# Nanobody design against an RNA polymerase sigma factor

The target is an RNA polymerase sigma factor from Alphaproteobacteria, possibly a single domain of it: MSDDVLRHIPALRLFARSLTGRYGDADDLVQDTLVRAISSAARYTPGTNMRAWLFTIMRNHFYNQRVKLVRERPGLEDCVSGQPTTPDQQYWHVRGREIEGALLALPRTYREAVMLVLVTGESYQSAADILEVDIGTIKSRINRGRRMLQDALGEEV

Starting nanobody, numbered sequentially along the chain: QVQLVESGGGLVQPGGSLRLSCAASGFSLSSYWNYWVRQAPGKGPEWLSHMNPSGSTKKYTDSVKGRFTISRDNAKNTLYLQMNSLKPDDTAVYYCVALNTGPNPTEYWGQGTQVTVSS

Modelled complex:
Amino acid sequence: MSDDVLRHIPALRLFARSLTGRYGDADDLVQDTLVRAISSAARYTPGTNMRAWLFTIMRNHFYNQRVKLVRERPGLEDCVSGQPTTPDQQYWHVRGREIEGALLALPRTYREAVMLVLVTGESYQSAADILEVDIGTIKSRINRGRRMLQDALGEEV
Amino acid sequence: QVQLVESGGGLVQPGGSLRLSCAASGFSLSSYWNYWVRQAPGKGPEWLSHMNPSGSTKKYTDSVKGRFTISRDNAKNTLYLQMNSLKPDDTAVYYCVALNTGPNPTEYWGQGTQVTVSS
């Protein structure tokens, strides 16, 4: 695995949390992403945005797994049961835990966009490509997601 | 000072079995994700199996599922790959990999051990 891929693991962990939510296994999703990146290394074009490429692999795998899970367990989707998984504390300081909690409370489509653009710093176009929506949808999701965070945190975000 | 050392490779006939070992020093395997990866001549690396730090989750690529078993002995700090029903297509150099995905990601590779399946 190249050093360039390792540098993106912290960002992959953040995006995985945004996909899996409070109760999903984000660490497993990161590992599945890395495994697929190894298998697809010839498809990566050197000099392009490797982080966005990895995010695309992760999101595609996440949604493919959800299709299989729903097919194998009809009606068991976004089930809220048991204890939440422990978040990766290395990413979040005390203030960051308040922000993470608010982010995880957003509907998934909004928190995906907010995480990519506002937290990891992807451009609007890159986020649009990753999430397979037009750039206007990204702008709308960011605007609404920011307002939801502001309401949850009681301050400008 | 950190080291992974694979052993147990060799020449085996089709249908045979081998057990690969990967002894770790300088760190604990149970604090890392553990992987087996192989590379056949003229091909890119292929992920085979991995295990999470606690050992509760084990995953396999389809081509080895049911034939290969990953396991770990924490007291010996050693990772294993039991390979059964070996085929000529399993001929490769097999690598042990340990990965920490914390804030400072760390990846360690062994030197590899050759497995040759030939009649």
């Amino acid at each position: 695995m190249s050093d360039d891929v390792l540098r993106h693991i912290p960002a992959l962990r953040l995006f995985a949390r945004s996909l899996t939510g409070r109760y999903g296994d984000a660490d497993d999703l990161v590992q599945d992403t890395l495994v697929r990146a190894i298998s697809s290394a010839a498809r990566y074009t050197p000099g392009t945005n490797m982080r966005a490429w990895l995010f695309t692999i992760m999101r595609n795998h996440f949604y493919n797994q959800r299709v299989k899970l729903v097919r194998e367990r009809p009606g068991l989707e976004d089930c809220v049961s048991g204890q939440p998984t422990t978040p990766d504390q290395q990413y979040w300081h005390v203030r960051g835990r308040e922000i993470e909690g608010a982010l995880l409370a957003l509907p998934r489509t909004y928190r995906e966009a907010v995480m990519l653009v506002l937290v990891t710093g992807e451009s609007y176009q890159s986020a649009a490509d990753i999430l397979e929506v037009d750039i206007g949808t990204i702008k709308s999701r960011i605007n609404r997601g920011r307002r939801m965070l502001q309401d949850a945190l009681g301050e400008e975000v | 000072q950190v080291q992974l050392v694979e052993s147990g490779g060799g020449l085996v006939q089709p249908g045979g079995s081998l057990r690969l070992s990967c002894a770790a020093s300088g760190f604990s395997l149970s604090s890392y994700w553990n992987y087996w990866v192989r590379q056949a001549p003229g091909k890119g690396p292929e992920w085979l199996s991995h295990m999470n730090p606690s050992g509760s989750t084990k995953k396999y690529t389809d081509s080895v599922k049911g034939r290969f078993t990953i396991s770990r002995d924490n007291a010996k700090n050693t990772l294993y790959l039991q390979m059964n029903s070996l085929k000529p297509d399993d001929t490769a150099v097999y690598y042990c990999v340990a990965l920490n995905t914390g804030p400072n990601p760390t990846e360690y590779w062994g030197q590899g051990t050759q497995v040759t399946v030939s009649s």

All structures and outcomes here are computed predictions, not laboratory measurements.

## CDR3 and its CDR1 neighbor

Round 1. In the binder's CDR3, T101 rests against target I9 and makes a backbone hydrogen bond to R13. What does T101->H do?

Prediction: The modelled interaction gets weaker, and no reliable pose emerges. The larger ring may not fit these surroundings. The starting design remains the baseline, the best design so far.

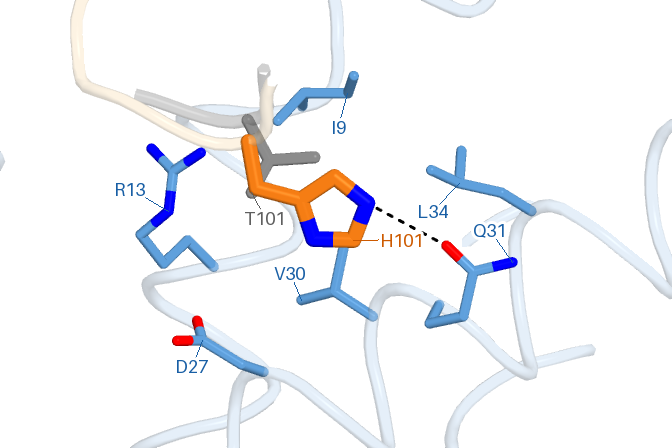
T101->H near target I9, R13 and Q31, with the old side chain gray, the new one orange and target residues blue. These views use one predicted model apiece and draw its polar contacts as dashes; the text goes by what most predictions agree on, which may be fewer bonds.

Round 2. Binder L99, also in CDR3, only grazes target M1, L6, I9, Q31 and L34. How does L99->N + T101->H fare?

Prediction: The pair scores below the baseline and is dropped. Its placement is uncertain, and a smaller, polar residue at 99 does not appear to rescue the histidine.

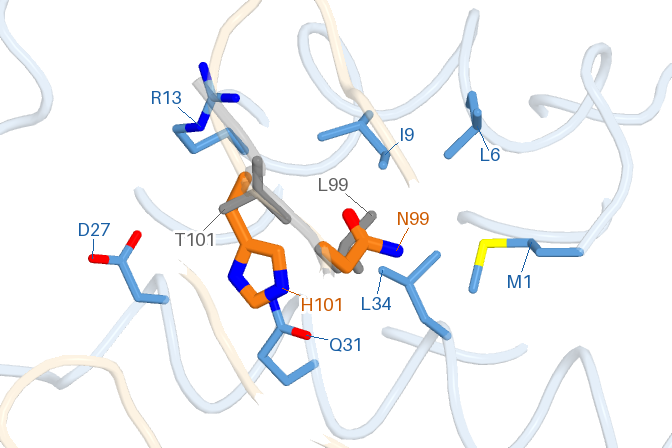
L99->N + T101->H overlaid on the baseline pose, near target I9, R13 and Q31.

Round 3. Y35 in the binder's CDR1 hydrogen-bonds to target Q31, while T101 contacts I9 and R13. What follows from Y35->I + T101->H?

Prediction: The modelled interaction gets much stronger, and both changes enter the baseline. I35 hardly reaches Q31, but H101 now hydrogen-bonds to it and packs against target V30 and Q31. Binder H50 gains contact with target Q31 and V35, while P105 leaves target P10. Only position 35 differs from round 1, so removing the bulky tyrosine plausibly gives the histidine access to Q31. Y35->I is not tested alone.

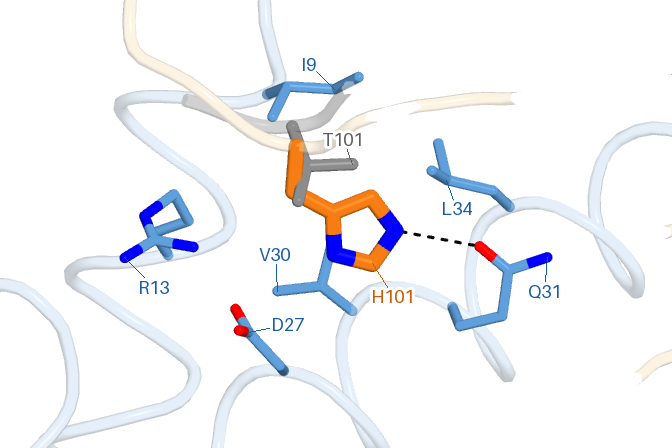
T101->H near target R13, V30 and Q31.

Round 4. Binder N100 brushes target I9, and H101 now engages V30 and Q31. What is the effect of N100->D + H101->T?

Prediction: The pair is predicted to destabilize the complex greatly, leaving no dependable pose. Threonine may fall short of Q31, or aspartate may be uncomfortable beside nonpolar I9. The baseline stands.

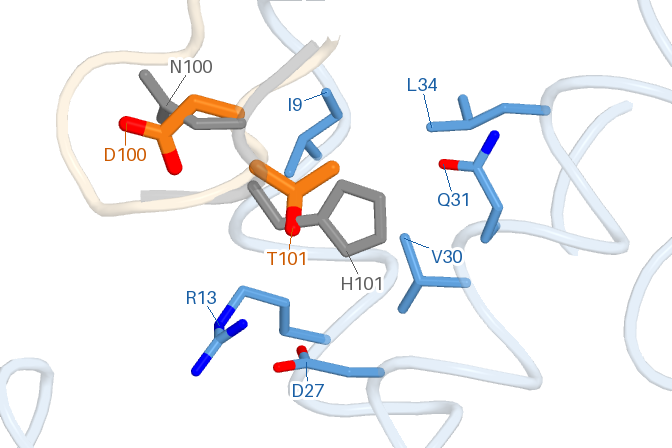
N100->D + H101->T overlaid on the baseline pose, near target I9, V30 and Q31.

## CDR2 and the middle of CDR3

Round 5. K59 in the binder's CDR2 forms salt bridges with target D28 and D32, and P103 in CDR3 lies against target Y91. What about K59->I + P103->E?

Prediction: This variant scores far below the baseline and cannot be placed with confidence. Isoleucine cannot pair with aspartates, a likely cost, though the glutamate may contribute too. Neither change is kept.

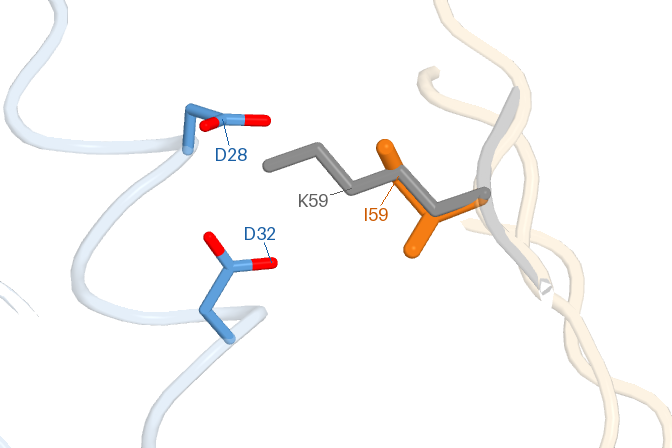
K59->I overlaid on the baseline pose, beside target D28 and D32.

Round 6. With binder H101 on target V30 and Q31, and P103 on Y91, how does H101->K + P103->H perform?

Prediction: The modelled interaction gets much weaker, its geometry is unresolved, and the pair is discarded. Lysine can donate a hydrogen bond but lacks the flat ring that may help H101 pack. The two effects cannot be separated.

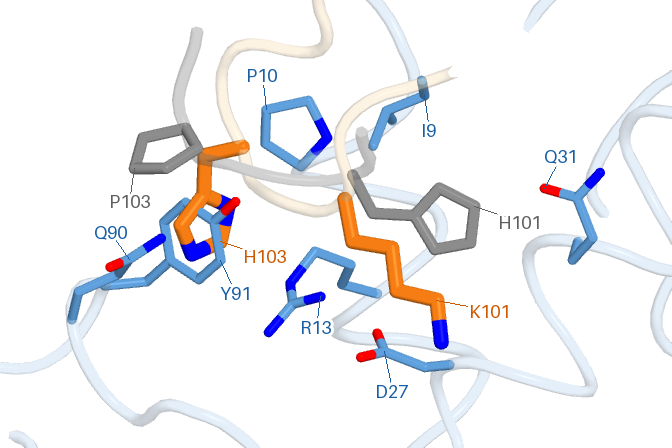
H101->K + P103->H overlaid on the baseline pose, near target Q31, Q90 and Y91.

Round 7. Binder T57 in CDR2 skims target D28, and P103 meets Y91. What comes of T57->P + P103->L?

Prediction: Together they are predicted to diminish binding sharply, so the baseline holds. P57 still skims D28, L103 lies against target Q90, and H101 gains a backbone hydrogen bond to R13. These contacts do not explain the loss, though proline might strain the CDR2 backbone.

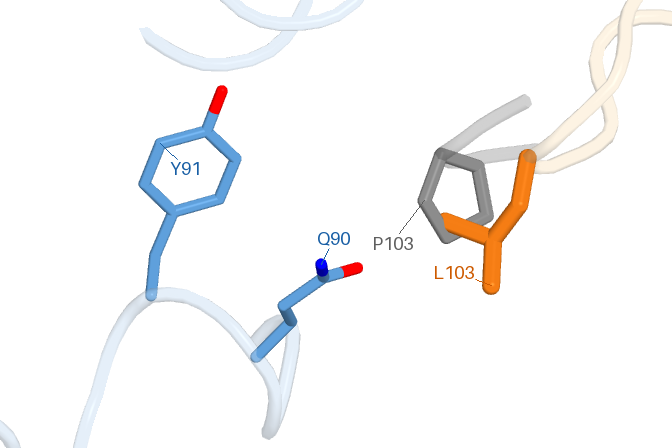
P103->L beside target Q90 and Y91.

Round 8. Binder H101 packs against target V30 and Q31 and hydrogen-bonds to the latter. What happens with H101->W?

Prediction: On its own, this change is predicted to be strongly deleterious, with no trustworthy pose. Tryptophan also offers a ring and a hydrogen-bond donor, but is probably too large here. Histidine stays.

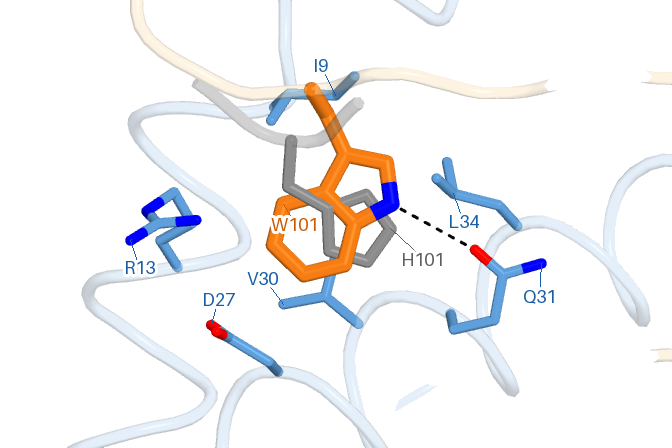
H101->W near target D27, V30 and Q31.

## The loops facing the helix around Q31

Round 9. W33 in the binder's CDR1 covers target D27, D28 and Q31, near the contact of H101 with V30 and Q31. How does W33->Y + H101->S compare?

Prediction: It scores far below the baseline, lacks a settled pose and is set aside. Both side chains shrink, which may leave this stretch of helix poorly covered.

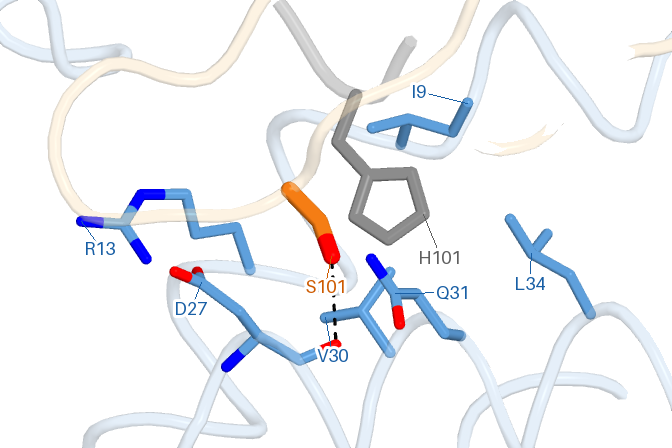
H101->S near target D27, V30 and Q31.

Round 10. Binder K59 pairs with target D28 and D32, while L99 lightly touches Q31 and nearby nonpolar residues. What does K59->E + L99->I bring?

Prediction: The pair is predicted to destabilize the complex severely and is not retained. No convincing pose emerges. Repulsion between glutamate and the aspartates is the likeliest cause, although L99->I is not tested separately.

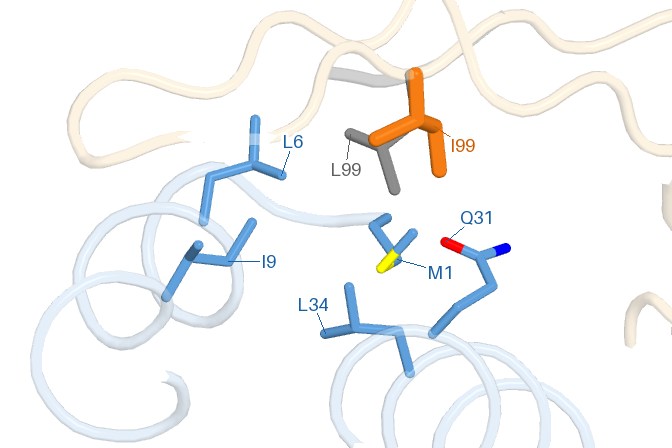
L99->I overlaid on the baseline pose, near target L6, Q31 and L34.

Round 11. Binder T57 sits at the edge of target D28, and H101 against V30 and Q31. What is expected of T57->N + H101->E?

Prediction: The modelled interaction gets far weaker, and the binder's position is uncertain. Glutamate gives up the ring and brings negative charge near target D27, which could account for much of the loss. The baseline is unchanged.

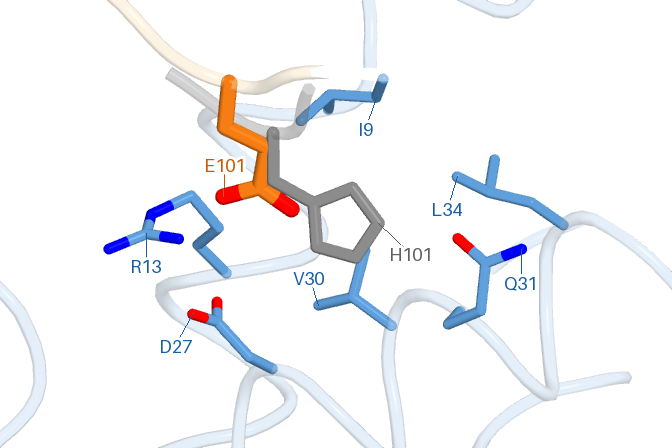
H101->E overlaid on the baseline pose, near target D27, V30 and Q31.

Round 12. Binder L99 still makes only glancing contact with target M1, L6, I9, Q31 and L34. What does L99->N do by itself?

Prediction: It is predicted to boost binding and joins the baseline. N99 hydrogen-bonds to Q31, and binder framework residue V37 gains contact with target I38. An amide that can pair with glutamine seems more useful than a loosely packed leucine. The same change appears in round 2 with Y35 still present, so the tyrosine may obstruct this arrangement.

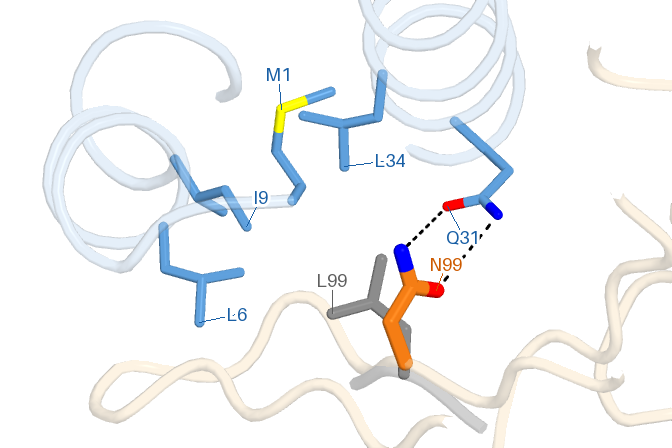
L99->N near target I9, Q31 and L34.

## From the acidic patch to the target's N-terminus

Round 13. Binder W33 lies across target D27, D28 and Q31. E107 in CDR3 hydrogen-bonds to the backbone of target M1 and packs against M1 and L6. What results from W33->K + E107->S?

Prediction: The variant scores far below the baseline, has no reliable pose and is dropped. Lysine might complement the aspartates, but it lacks tryptophan's broad face, and serine may be too short to reach L6.

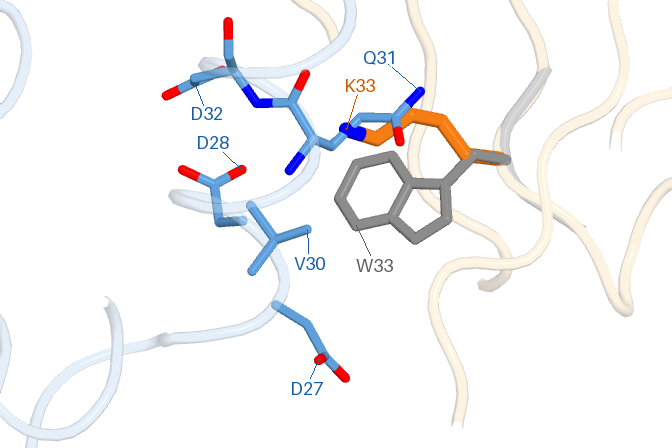
W33->K overlaid on the baseline pose, near target D27, D28 and Q31.

Round 14. Binder N99 hydrogen-bonds to target Q31, and E107 contacts M1 and L6. How does N99->K + E107->T turn out?

Prediction: A large drop in binding is predicted, with no well-defined pose, and both changes are rejected. A long, charged lysine may fit poorly among the nonpolar residues around Q31, while threonine may lose the packing on L6.

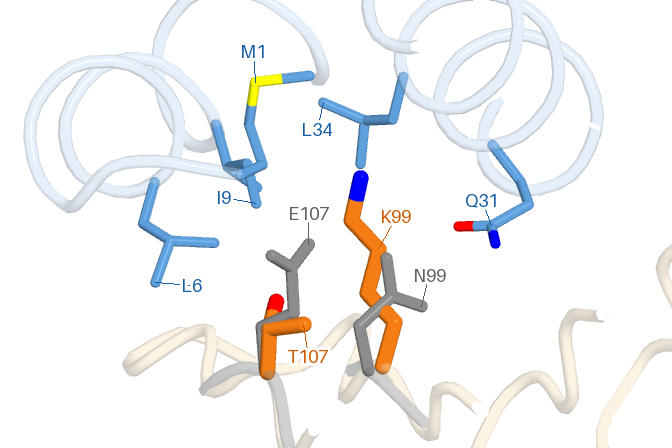
N99->K + E107->T overlaid on the baseline pose, near target M1, L6 and Q31.

Round 15. Binder I35 now rests on target V35, and K59 forms salt bridges with D28 and D32. What about I35->V + K59->H?

Prediction: The pair is predicted to be roughly neutral, and the baseline keeps I35 and K59. The binder's new valine preserves contact with target V35. H59 hydrogen-bonds to D28, and binder H50 gains a hydrogen bond to D32, which may make up for the lost salt bridges.

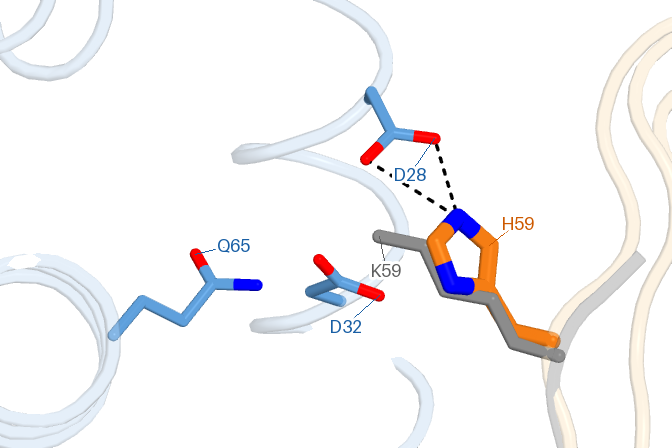
K59->H near target D28, D32 and Q65.

Round 16. Binder W33 covers target D27, D28 and Q31, whereas G102 in CDR3 only brushes Q90. What is the effect of W33->P + G102->P?

Prediction: The modelled interaction gets much weaker and yields no credible pose. Losing the large ring could be responsible, as could the backbone restrictions that proline imposes on either loop. Neither change is carried forward.

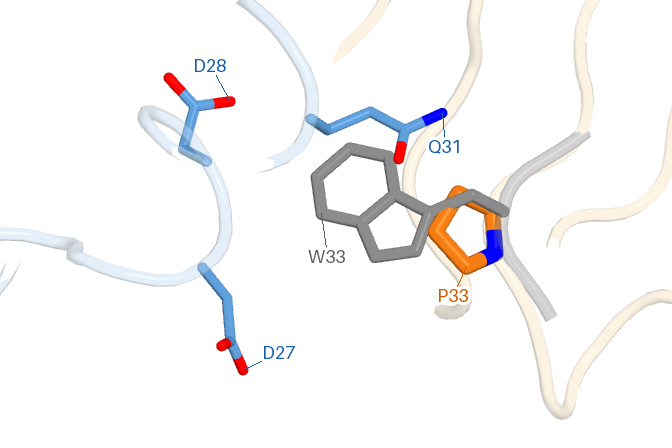
W33->P overlaid on the baseline pose, near target D27, D28 and Q31.

Round 17. Binder P103 lies against target Q90 in this baseline, and E107 contacts M1 and L6. What does P103->Q + E107->M do?

Prediction: The pair is predicted to be beneficial and becomes the baseline. Q103 has no persistent target contact. M107 gives up the contacts with M1 but packs against L6, as binder P105 now does too. A long nonpolar side chain plausibly suits this leucine, though neither change can be credited alone.

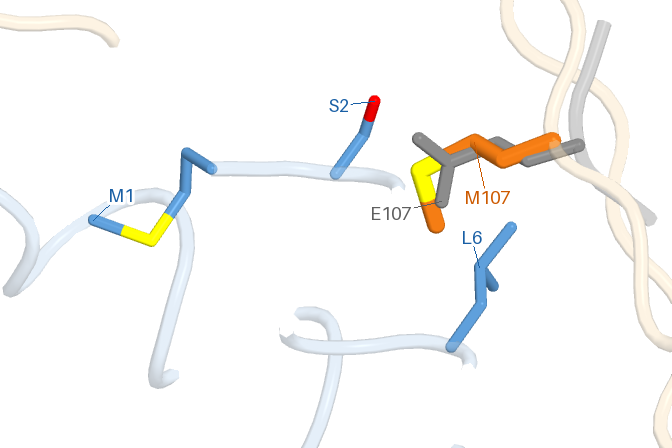
E107->M near target M1, S2 and L6.

## The whole interface

The best design comes from round 17 and carries Y35->I + L99->N + T101->H + P103->Q + E107->M. It scores far above the starting design, and its interface is predicted with confidence.

Final sequence: QVQLVESGGGLVQPGGSLRLSCAASGFSLSSYWNIWVRQAPGKGPEWLSHMNPSGSTKKYTDSVKGRFTISRDNAKNTLYLQMNSLKPDDTAVYYCVANNHGQNPTMYWGQGTQVTVSS

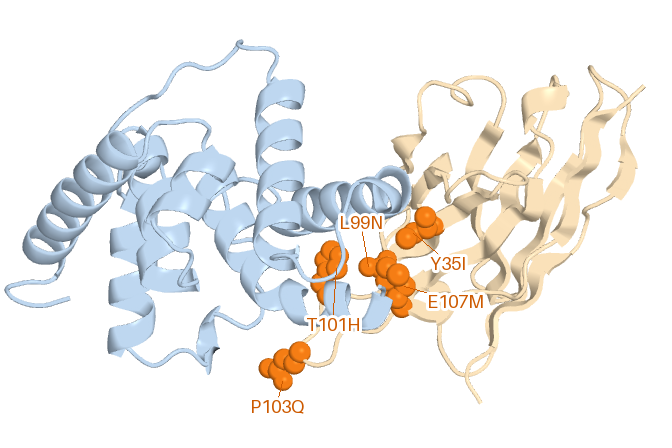
The final complex, with the target pale blue, the binder pale orange and side chains that differ from the start shown as orange spheres.

The predictions favor a binder that surrounds target Q31 with well-fitting rings and polar groups. Binder N99 hydrogen-bonds to Q31, H101 hydrogen-bonds to D27 and Q31 while packing against V30, and W33 and H50 add packing on Q31. This arrangement seems to need a compact nonpolar residue at binder position 35, isoleucine or perhaps valine, in place of tyrosine.

Target D28 and D32 favor a positive charge or hydrogen-bond donor at binder position 59. Elsewhere the modelled contacts are mostly nonpolar: binder I35 and W47 meet target V35, binder V37 and P45 meet I38, and P105 and M107 cover L6, with P105 also on I9. Position 103 appears to need no steady contact.

The predictions argue against replacing H101 once position 35 is small, most directly with tryptophan. On the less certain evidence of paired changes, they also disfavor losing W33, nonpolar or acidic residues at 59, lysine at 99, short side chains at 107, and new prolines in the loops.